# Fitting a minibinder to an acidic strand edge

An exposed strand edge offers a binder backbone hydrogen bonds, but the surrounding side chains must be accommodated too. On this NAD(P)-binding domain-containing protein from Lactobacillaceae, they mix acidic groups, which prefer water or a positive partner, with hydrophobic groups, which prefer to be covered.

Target sequence: MMQRILLIGATTSLGQVTRNYLLKNSTDEITILDSHATRLVTDDGRETVINGDPTKLDVLVSALQQQDVVLVTLNDNVPSLAANLVAAMQSRQLKRLVLVSSMGIYNEIPAHLGPGTNLKQNRRLQPFRQTADIIENSALDYTIVRPAGLDDGLGDYEVTLKGEPFGGRCVARLAVADVILTAIDTAAYQRESVGVDRPD

Starting minibinder, 85 residues: MPRPLDEEEIRSLLRRVRDRFRRPGSEGEIELPNGIRIRIYRGEDGSYTLEYERDGRPRPRRVRAVDRERFERALERFLRRIFRR

Here is the predicted structure of the unmutated complex.
Amino acid sequence: MMQRILLIGATTSLGQVTRNYLLKNSTDEITILDSHATRLVTDDGRETVINGDPTKLDVLVSALQQQDVVLVTLNDNVPSLAANLVAAMQSRQLKRLVLVSSMGIYNEIPAHLGPGTNLKQNRRLQPFRQTADIIENSALDYTIVRPAGLDDGLGDYEVTLKGEPFGGRCVARLAVADVILTAIDTAAYQRESVGVDRPD
Amino acid sequence: MPRPLDEEEIRSLLRRVRDRFRRPGSEGEIELPNGIRIRIYRGEDGSYTLEYERDGRPRPRRVRAVDRERFERALERFLRRIFRR
């Protein structure tokens, strides 16, 4: 089923891998919202560019017109952006959000996979957890995707649910893109926070 | 909660999966000895995907591996772990 996707974060490495994956493996149409979107080489028939600041509520409300789903692939989560996004989506009666977070925000990483990967030892994860809390407390039909350390290795992966331990410390960007495609094109992972890792 | 599978059941299932999904594009459901159904499909690129619905919801829990050897290890790990909770 064709989906109209508003993509925030298209310039990140994961964002670029994901948009290419979506273009290759679906008929989805992508609207890119980014402050630096003029630097992207885009697919003329499948991609539209909006050059704008996604932290601004009025920019978000305008960009959401005629979209089916919002996809966020930013390297960092910003809780105020998440709050504005929830508000903008509610004002447009758009419910579907897929947002990339981080492993470790629920302290779900077993110690043998590396010290300092959980929120309790890594305060850099606080904005990711705060963002997840905002989204989880909303009425949105969200999927939060929590990848392990991103690499370009083997595409093997497992999906874990909230509260389940990760089985590996890394995961390929293409594997995360496949989980995102599944979440967008199917009813999978509705109101779920899913971890994605390549098991050791 | 469905019961865990024993070692013989796991070995037998691994052999069944190996034999049944040899060709790219093959797809099917398998009923496990504990009554649970899993879906396995093999992509044209040679990858394997296992899906398993939880609690009747349309959110398949997915395991994917790039080749047969890796999939057999992933399937064995899945069979030993998922039903112990």
């Amino acid at each position: 089923m064709m989906q109209r996707i508003l993509l925030i974060g298209a310039t990140t490495s994961l964002g670029q891998v994901t948009r290419n994956y979506l273009l290759k493996n679906s008929t989805d149409e992508i609207t890119i919202l980014d402050s630096h979107a003029t630097r992207l080489v885009t697919d003329d028939g499948r991609e539209t560019v909006i050059n704008g600041d996604p932290t601004k509520l009025d920019v978000l409300v305008s960009a959401l017109q005629q979209q089916d789903v919002v996809l966020v692939t930013l390297n960092d989560n910003v809780p105020s952006l998440a709050a504005n996004l929830v508000a903008a989506m509610q004002s447009r009666q758009l419910k579907r959000l897929v947002l990339v977070s981080s492993m470790g925000i629920y302290n779900e990483i077993p110690a043998h996979l590396g010290p300092g990967t959980n929120l309790k030892q890594n305060r850099r994860l606080q904005p990711f957890r705060q963002t997840a809390d905002i989204i989880e407390n909303s009425a949105l039909d969200y999927t939060i995707v929590r990848p392990a350390g991103l690499d370009d290795g083997l595409g093997d992966y497992e999906v874990t649910l909230k509260g389940e331990p990760f089985g590996g410390r890394c995961v390929a960007r293409l594997a995360v893109a496949d989980v995102i495609l599944t979440a967008i094109d199917t009813a999978a992972y509705q109101r779920e926070s899913v971890g994605v890792d390549r098991p050791d | 909660m469905p019961r865990p599978l024993d070692e013989e059941e796991i070995r037998s299932l691994l052999r069944r999966v190996r034999d049944r999904f040899r060709r790219p594009g093959s797809e099917g459901e398998i009923e496990l000895p504990n009554g649970i159904r899993i879906r396995i499909y093999r992509g044209e690129d040679g990858s394997y995907t296992l899906e398993y619905e939880r609690d009747g919801r349309p959110r398949p829990r997915r395991v994917r591996a790039v080749d047969r050897e890796r999939f057999e290890r992933a399937l064995e790990r899945f069979l030993r772990r998922i039903f112990r909770r």

All structures here are predictions, and each effect on binding is computed from them rather than measured.

At the start, the binder's fourth strand pairs with the backbone of target Y157 and V159. The preceding loop reaches target E192, and the binder's second helix meets target L154, D156 and P199.

## The pairing strand and the loop before it

Q: Round 1 tries R57L/A65F, in the binder's loop and strand. What happens?

A: The pair is expected to reduce affinity sharply. Originally, binder R57 forms a salt bridge with target E192, and binder A65 grazes target D156. Leucine cannot keep that bridge and phenylalanine may crowd the strand, but the variant cannot be placed reliably, so both explanations are inferences.

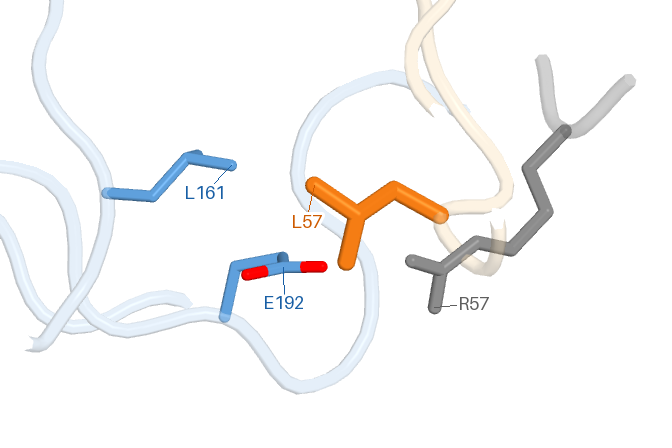
R57L overlaid on the earlier pose near target L161 and E192, with the old side chain gray, the new one orange and target residues blue. Throughout, dashed lines are the polar contacts of just the one model drawn; some don't hold up in repeat predictions, and the text doesn't count them.

Q: How does the polar pair R57H/A65N fare in round 2?

A: Again, a large reduction in affinity is expected, with no dependable pose to inspect. Both pairs remove the arginine facing target E192, a plausible shared cause, though neither separates it from binder position 65. The starting design stays.

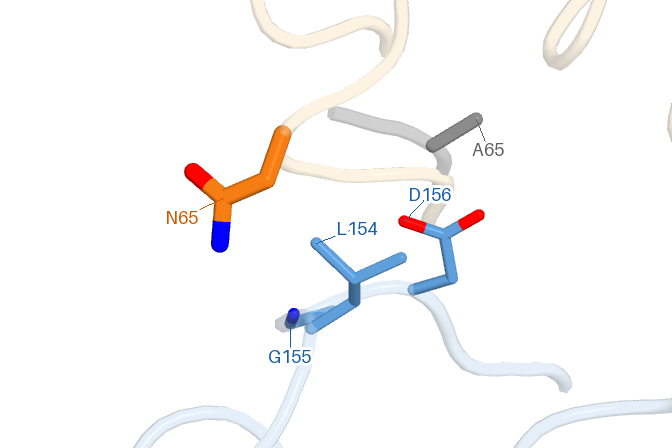
A65N overlaid on the earlier pose beside target L154, G155 and D156.

Q: What does P60W do to the binder's strand in round 3?

A: Predicted affinity is essentially unchanged, and the replacement is dropped. Proline rests against target A188 and makes a backbone hydrogen bond to target Y189. Tryptophan touches both without that bond, while binder R61 gains one to the backbone of target V159, so the changes may cancel.

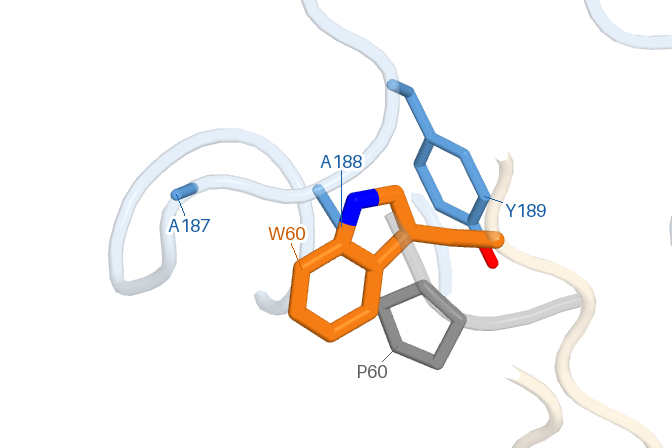
P60W with target A187, A188 and Y189.

Q: Round 4 combines P60A/R64K on that strand. What follows?

A: This is expected to enhance affinity, and it becomes the best design so far. Alanine only brushes the target. Lysine keeps the backbone pairing with target Y157 but lacks arginine's salt bridge to target D178, and binder R59 loses its bridge to target E192. These losses do not explain the gain. Removing proline may relax the strand, but neither replacement is tested alone.

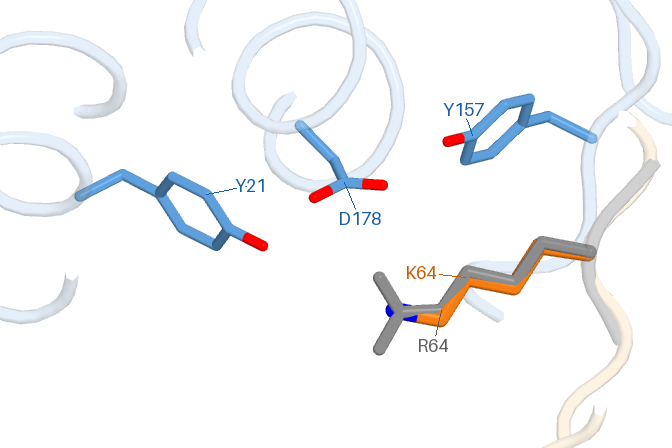
R64K with target Y21, Y157 and D178.

## The second helix, the loops and the strand's middle

Q: Round 5 reverses a charge on the binder's second helix with R77E. How does it compare?

A: Affinity is expected to fall steeply. Binder R77 lies against target P199 and donates a hydrogen bond to the backbone of target D200. Glutamate cannot donate that bond and may be repelled by the acidic surface, although its own placement is too uncertain to tell.

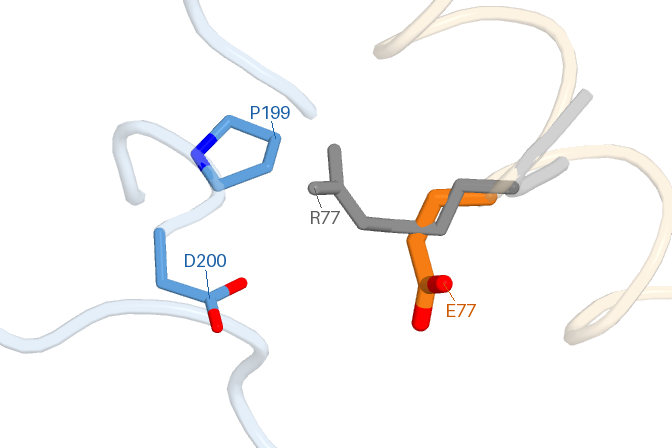
R77E with target P199 and D200.

Q: What about R59L, in the binder's loop, in round 6?

A: Expected affinity holds level, so arginine stays. Leucine keeps contact with target A188 while giving up target T186 and a backbone hydrogen bond to target Y189. Positive charge seems dispensable here.

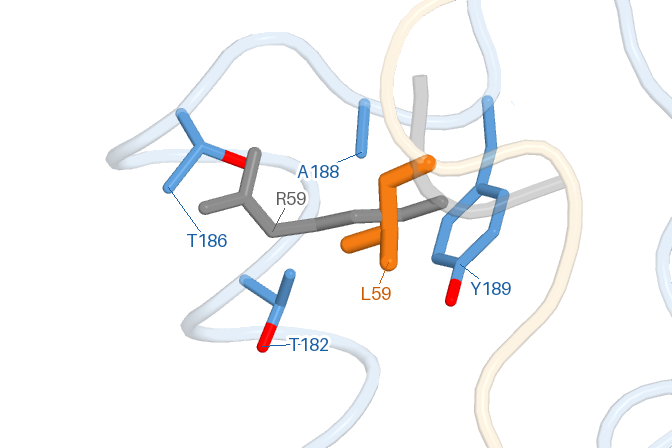
R59L with target T182, T186, A188 and Y189.

Q: Round 7 puts V63K in the middle of the strand. What is the result?

A: It is expected to reduce affinity. Valine sits against target E158, and lysine keeps that contact and adds a salt bridge, so the contacts alone do not explain the loss. Valine's preference for strand geometry may be worth more than the ion pair.

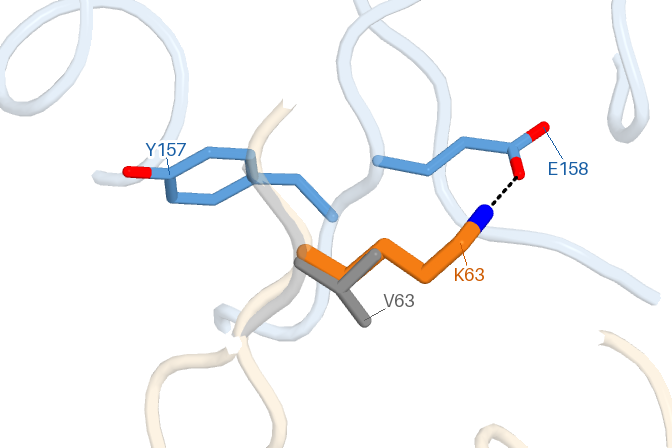
V63K with target Y157 and E158.

Q: Back on the helix, how does R77V do in round 8?

A: A large loss of affinity is predicted. Arginine's contacts with target P199 and D200 disappear, and valine, probably too short to reach, makes no lasting ones of its own.

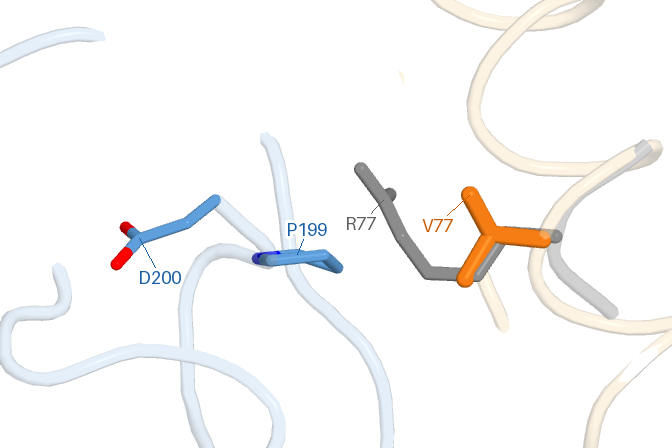
R77V with target P199 and D200.

Q: And R77L in round 9?

A: This too is expected to reduce affinity greatly. Leucine is longer than valine, yet also fails to hold target P199 or D200. Together, the replacements at binder position 77 suggest that it needs arginine's combination of reach, positive charge and hydrogen bond donors.

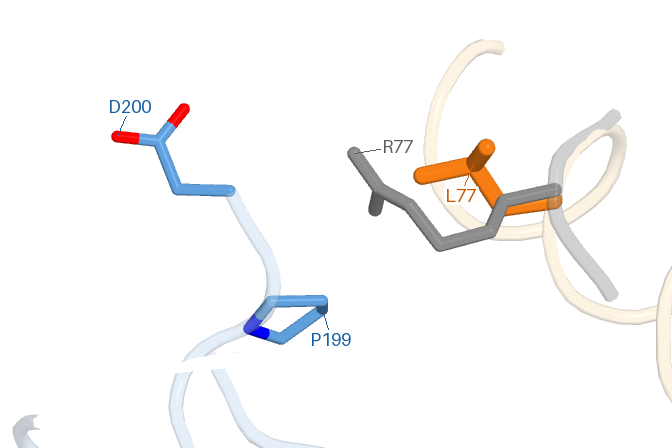
R77L with target P199 and D200.

Q: Round 10 tries R57H by itself. What changes?

A: Reduced affinity is expected. Histidine, shorter and mostly neutral, loses both the close contact and the salt bridge with target E192. The loss is milder than in round 2, hinting that A65N also hurts, although the parent designs differ.

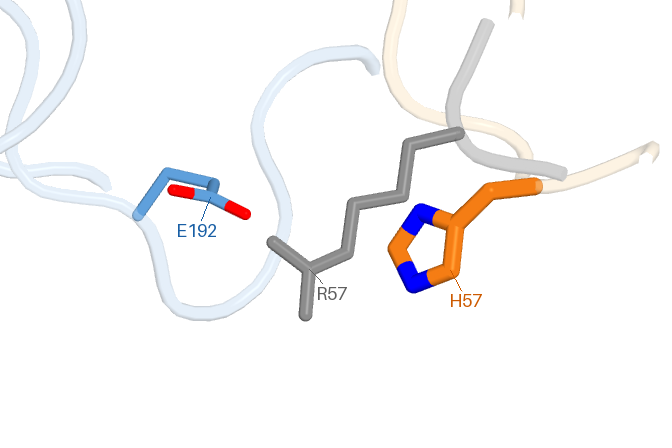
R57H with target E192.

Q: What comes of R59A/V66L, flanking the binder's strand, in round 11?

A: The combination is expected to reduce affinity. Alanine only skims target A188 and Y189, where arginine makes firmer contact. Leucine keeps valine's hold on target D156 and reaches target L154, but binder R70 loses its contact there. Either replacement could be responsible.

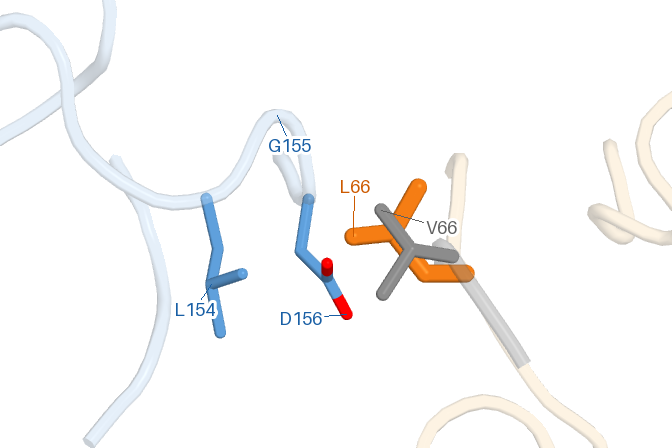
V66L with target L154, G155 and D156.

Q: Round 12 brings V63N. How does the strand respond?

A: Predicted affinity drops, leaving round 4's design the best so far. Asparagine still touches target E158 and adds a hydrogen bond to the backbone of target V159. However, binder R62 loses its backbone pairing with that same residue and bonds to target Y189 instead. As with lysine, replacing valine may unsettle the strand.

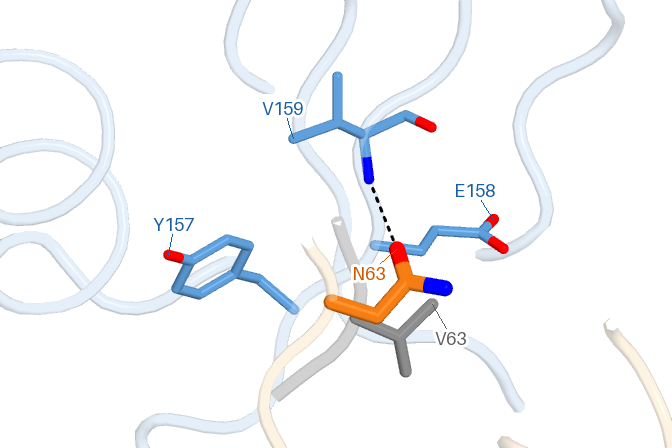
V63N with target Y157, E158 and V159.

## The first helix, outside the contact surface

Q: What does R15E do in round 13?

A: It is expected to enhance affinity and is carried forward. Neither residue at binder position 15 makes sustained contact with the target, though binder A60 now settles against target A188. The effect is presumably indirect, perhaps from easing repulsion within this arginine-rich binder.

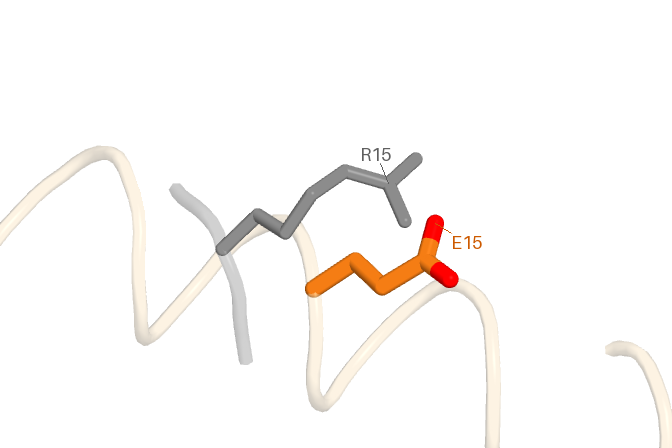
R15E, with no target residue close enough to draw.

## Along the strand and into the second helix

Q: Round 14 places R62M on the pairing strand. What is the outcome?

A: Enhanced affinity is expected, making this the best design so far. Methionine preserves the backbone pairing and side-chain contact with target V159, and binder I82 now meets target L161, which arginine previously touched. Salt bridges from binder R62 to target E164 and binder R70 to target D156 are lost, but R70 also no longer sits near the like-charged target R198. A nonpolar side chain may simply suit this hydrophobic patch better.

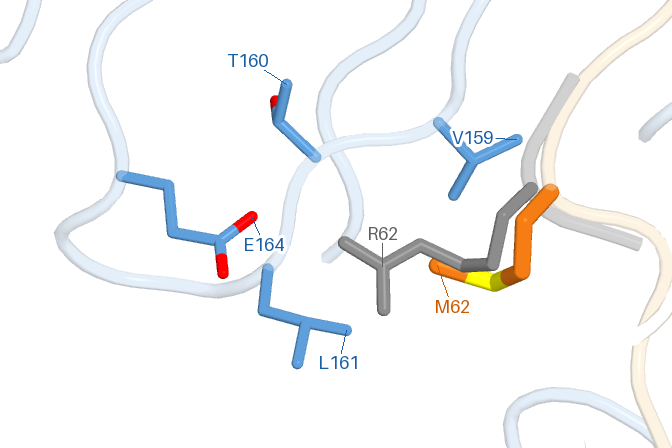
R62M with target V159, T160, L161 and E164.

Q: How does V66L behave alone, in round 15?

A: No real change in affinity is expected, and valine stays. Leucine again gains target L154 as binder R70 loses it, while contact with target L161 passes from binder R54 to M62. These apparently even trades point to R59A as the likelier problem in round 11, albeit in a different parent design.

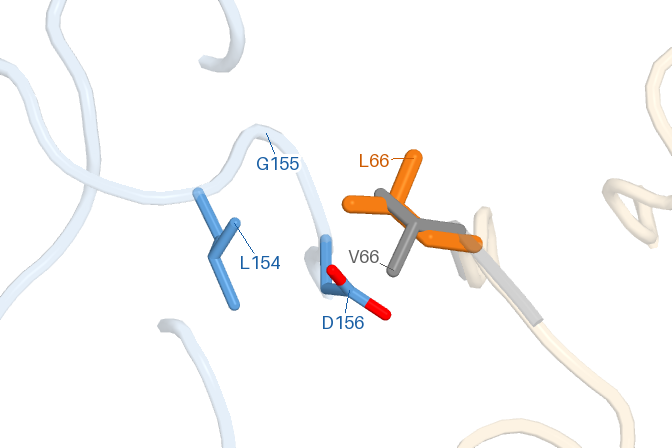
V66L beside target L154, G155 and D156.

Q: Round 16 changes strand and helix together with V63G/R70M. What results?

A: The pair is expected to reduce affinity severely, and the binder adopts a different pose. Valine's light contact with target Y157 and E158 gives way to glycine grazing target D156, while methionine loses arginine's hold on target L154 and D156. A floppier strand, a lost helix anchor or both could be responsible.

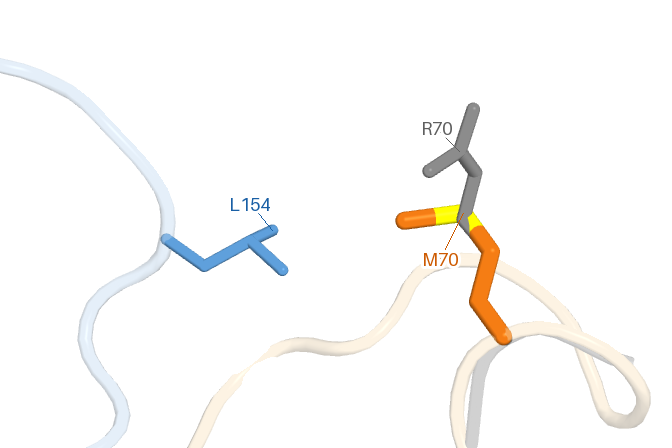
R70M near target L154, with the old binder overlaid on the new pose.

Q: What does A74L, on the second helix, do in round 17?

A: Predicted affinity is about the same, so alanine remains. Leucine makes fuller contact with target P199, as does binder R77, and binder R70 regains its bridge to target D156. Binder I82 loses target L161, however, which may offset those gains.

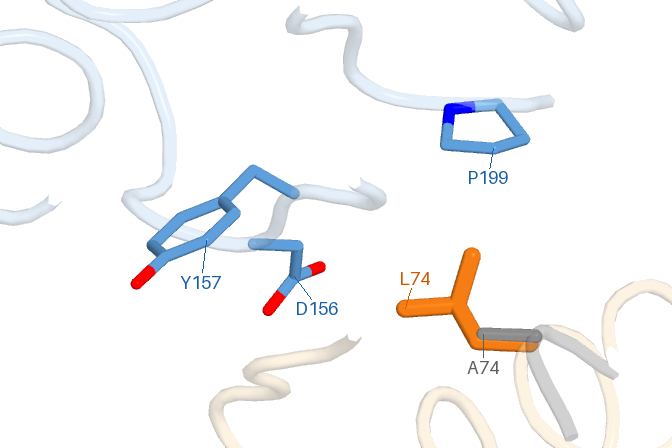
A74L with target D156, Y157 and P199.

## What this target wants

The overall best design comes from round 14. It carries R15E/P60A/R62M/R64K, together expected to enhance affinity greatly over the start.

Final sequence: MPRPLDEEEIRSLLERVRDRFRRPGSEGEIELPNGIRIRIYRGEDGSYTLEYERDGRPRARMVKAVDRERFERALERFLRRIFRR

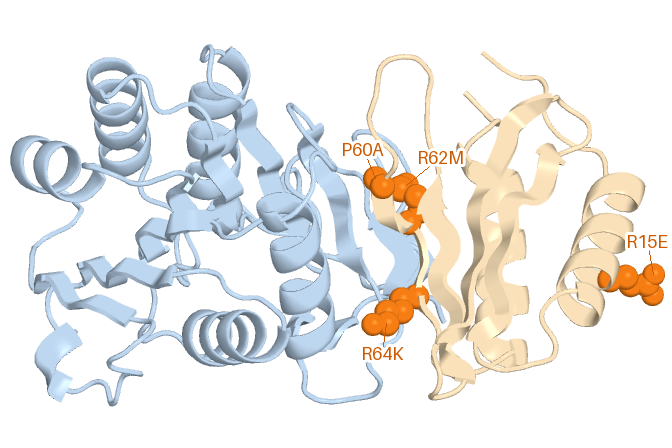
The final complex, with the target pale blue, the binder pale orange and side chains that differ from the start as orange spheres.

The predictions favor a strand whose positions 62 and 64 pair with the backbone of target V159 and Y157. On the binder, they prefer nonpolar methionine at 62, strand-forming valine at 63, and alanine at 60 together with lysine at 64. Away from the interface, glutamate is preferred to arginine at binder position 15.

Around the strand, they favor long, positive side chains. In the final model, binder R54 and R57 form salt bridges with target E192, binder R61 and K64 with target D178, binder R77 with target E158, and binder R81 and R85 with target E164. Binder R70 covers target L154 and D156.

The predictions argue most clearly against replacing binder R77, R57 or V63, and more tentatively against changing A65 or R70 or trimming R59 to alanine. Extra hydrophobic bulk at binder positions 60, 66 and 74 brings no expected benefit.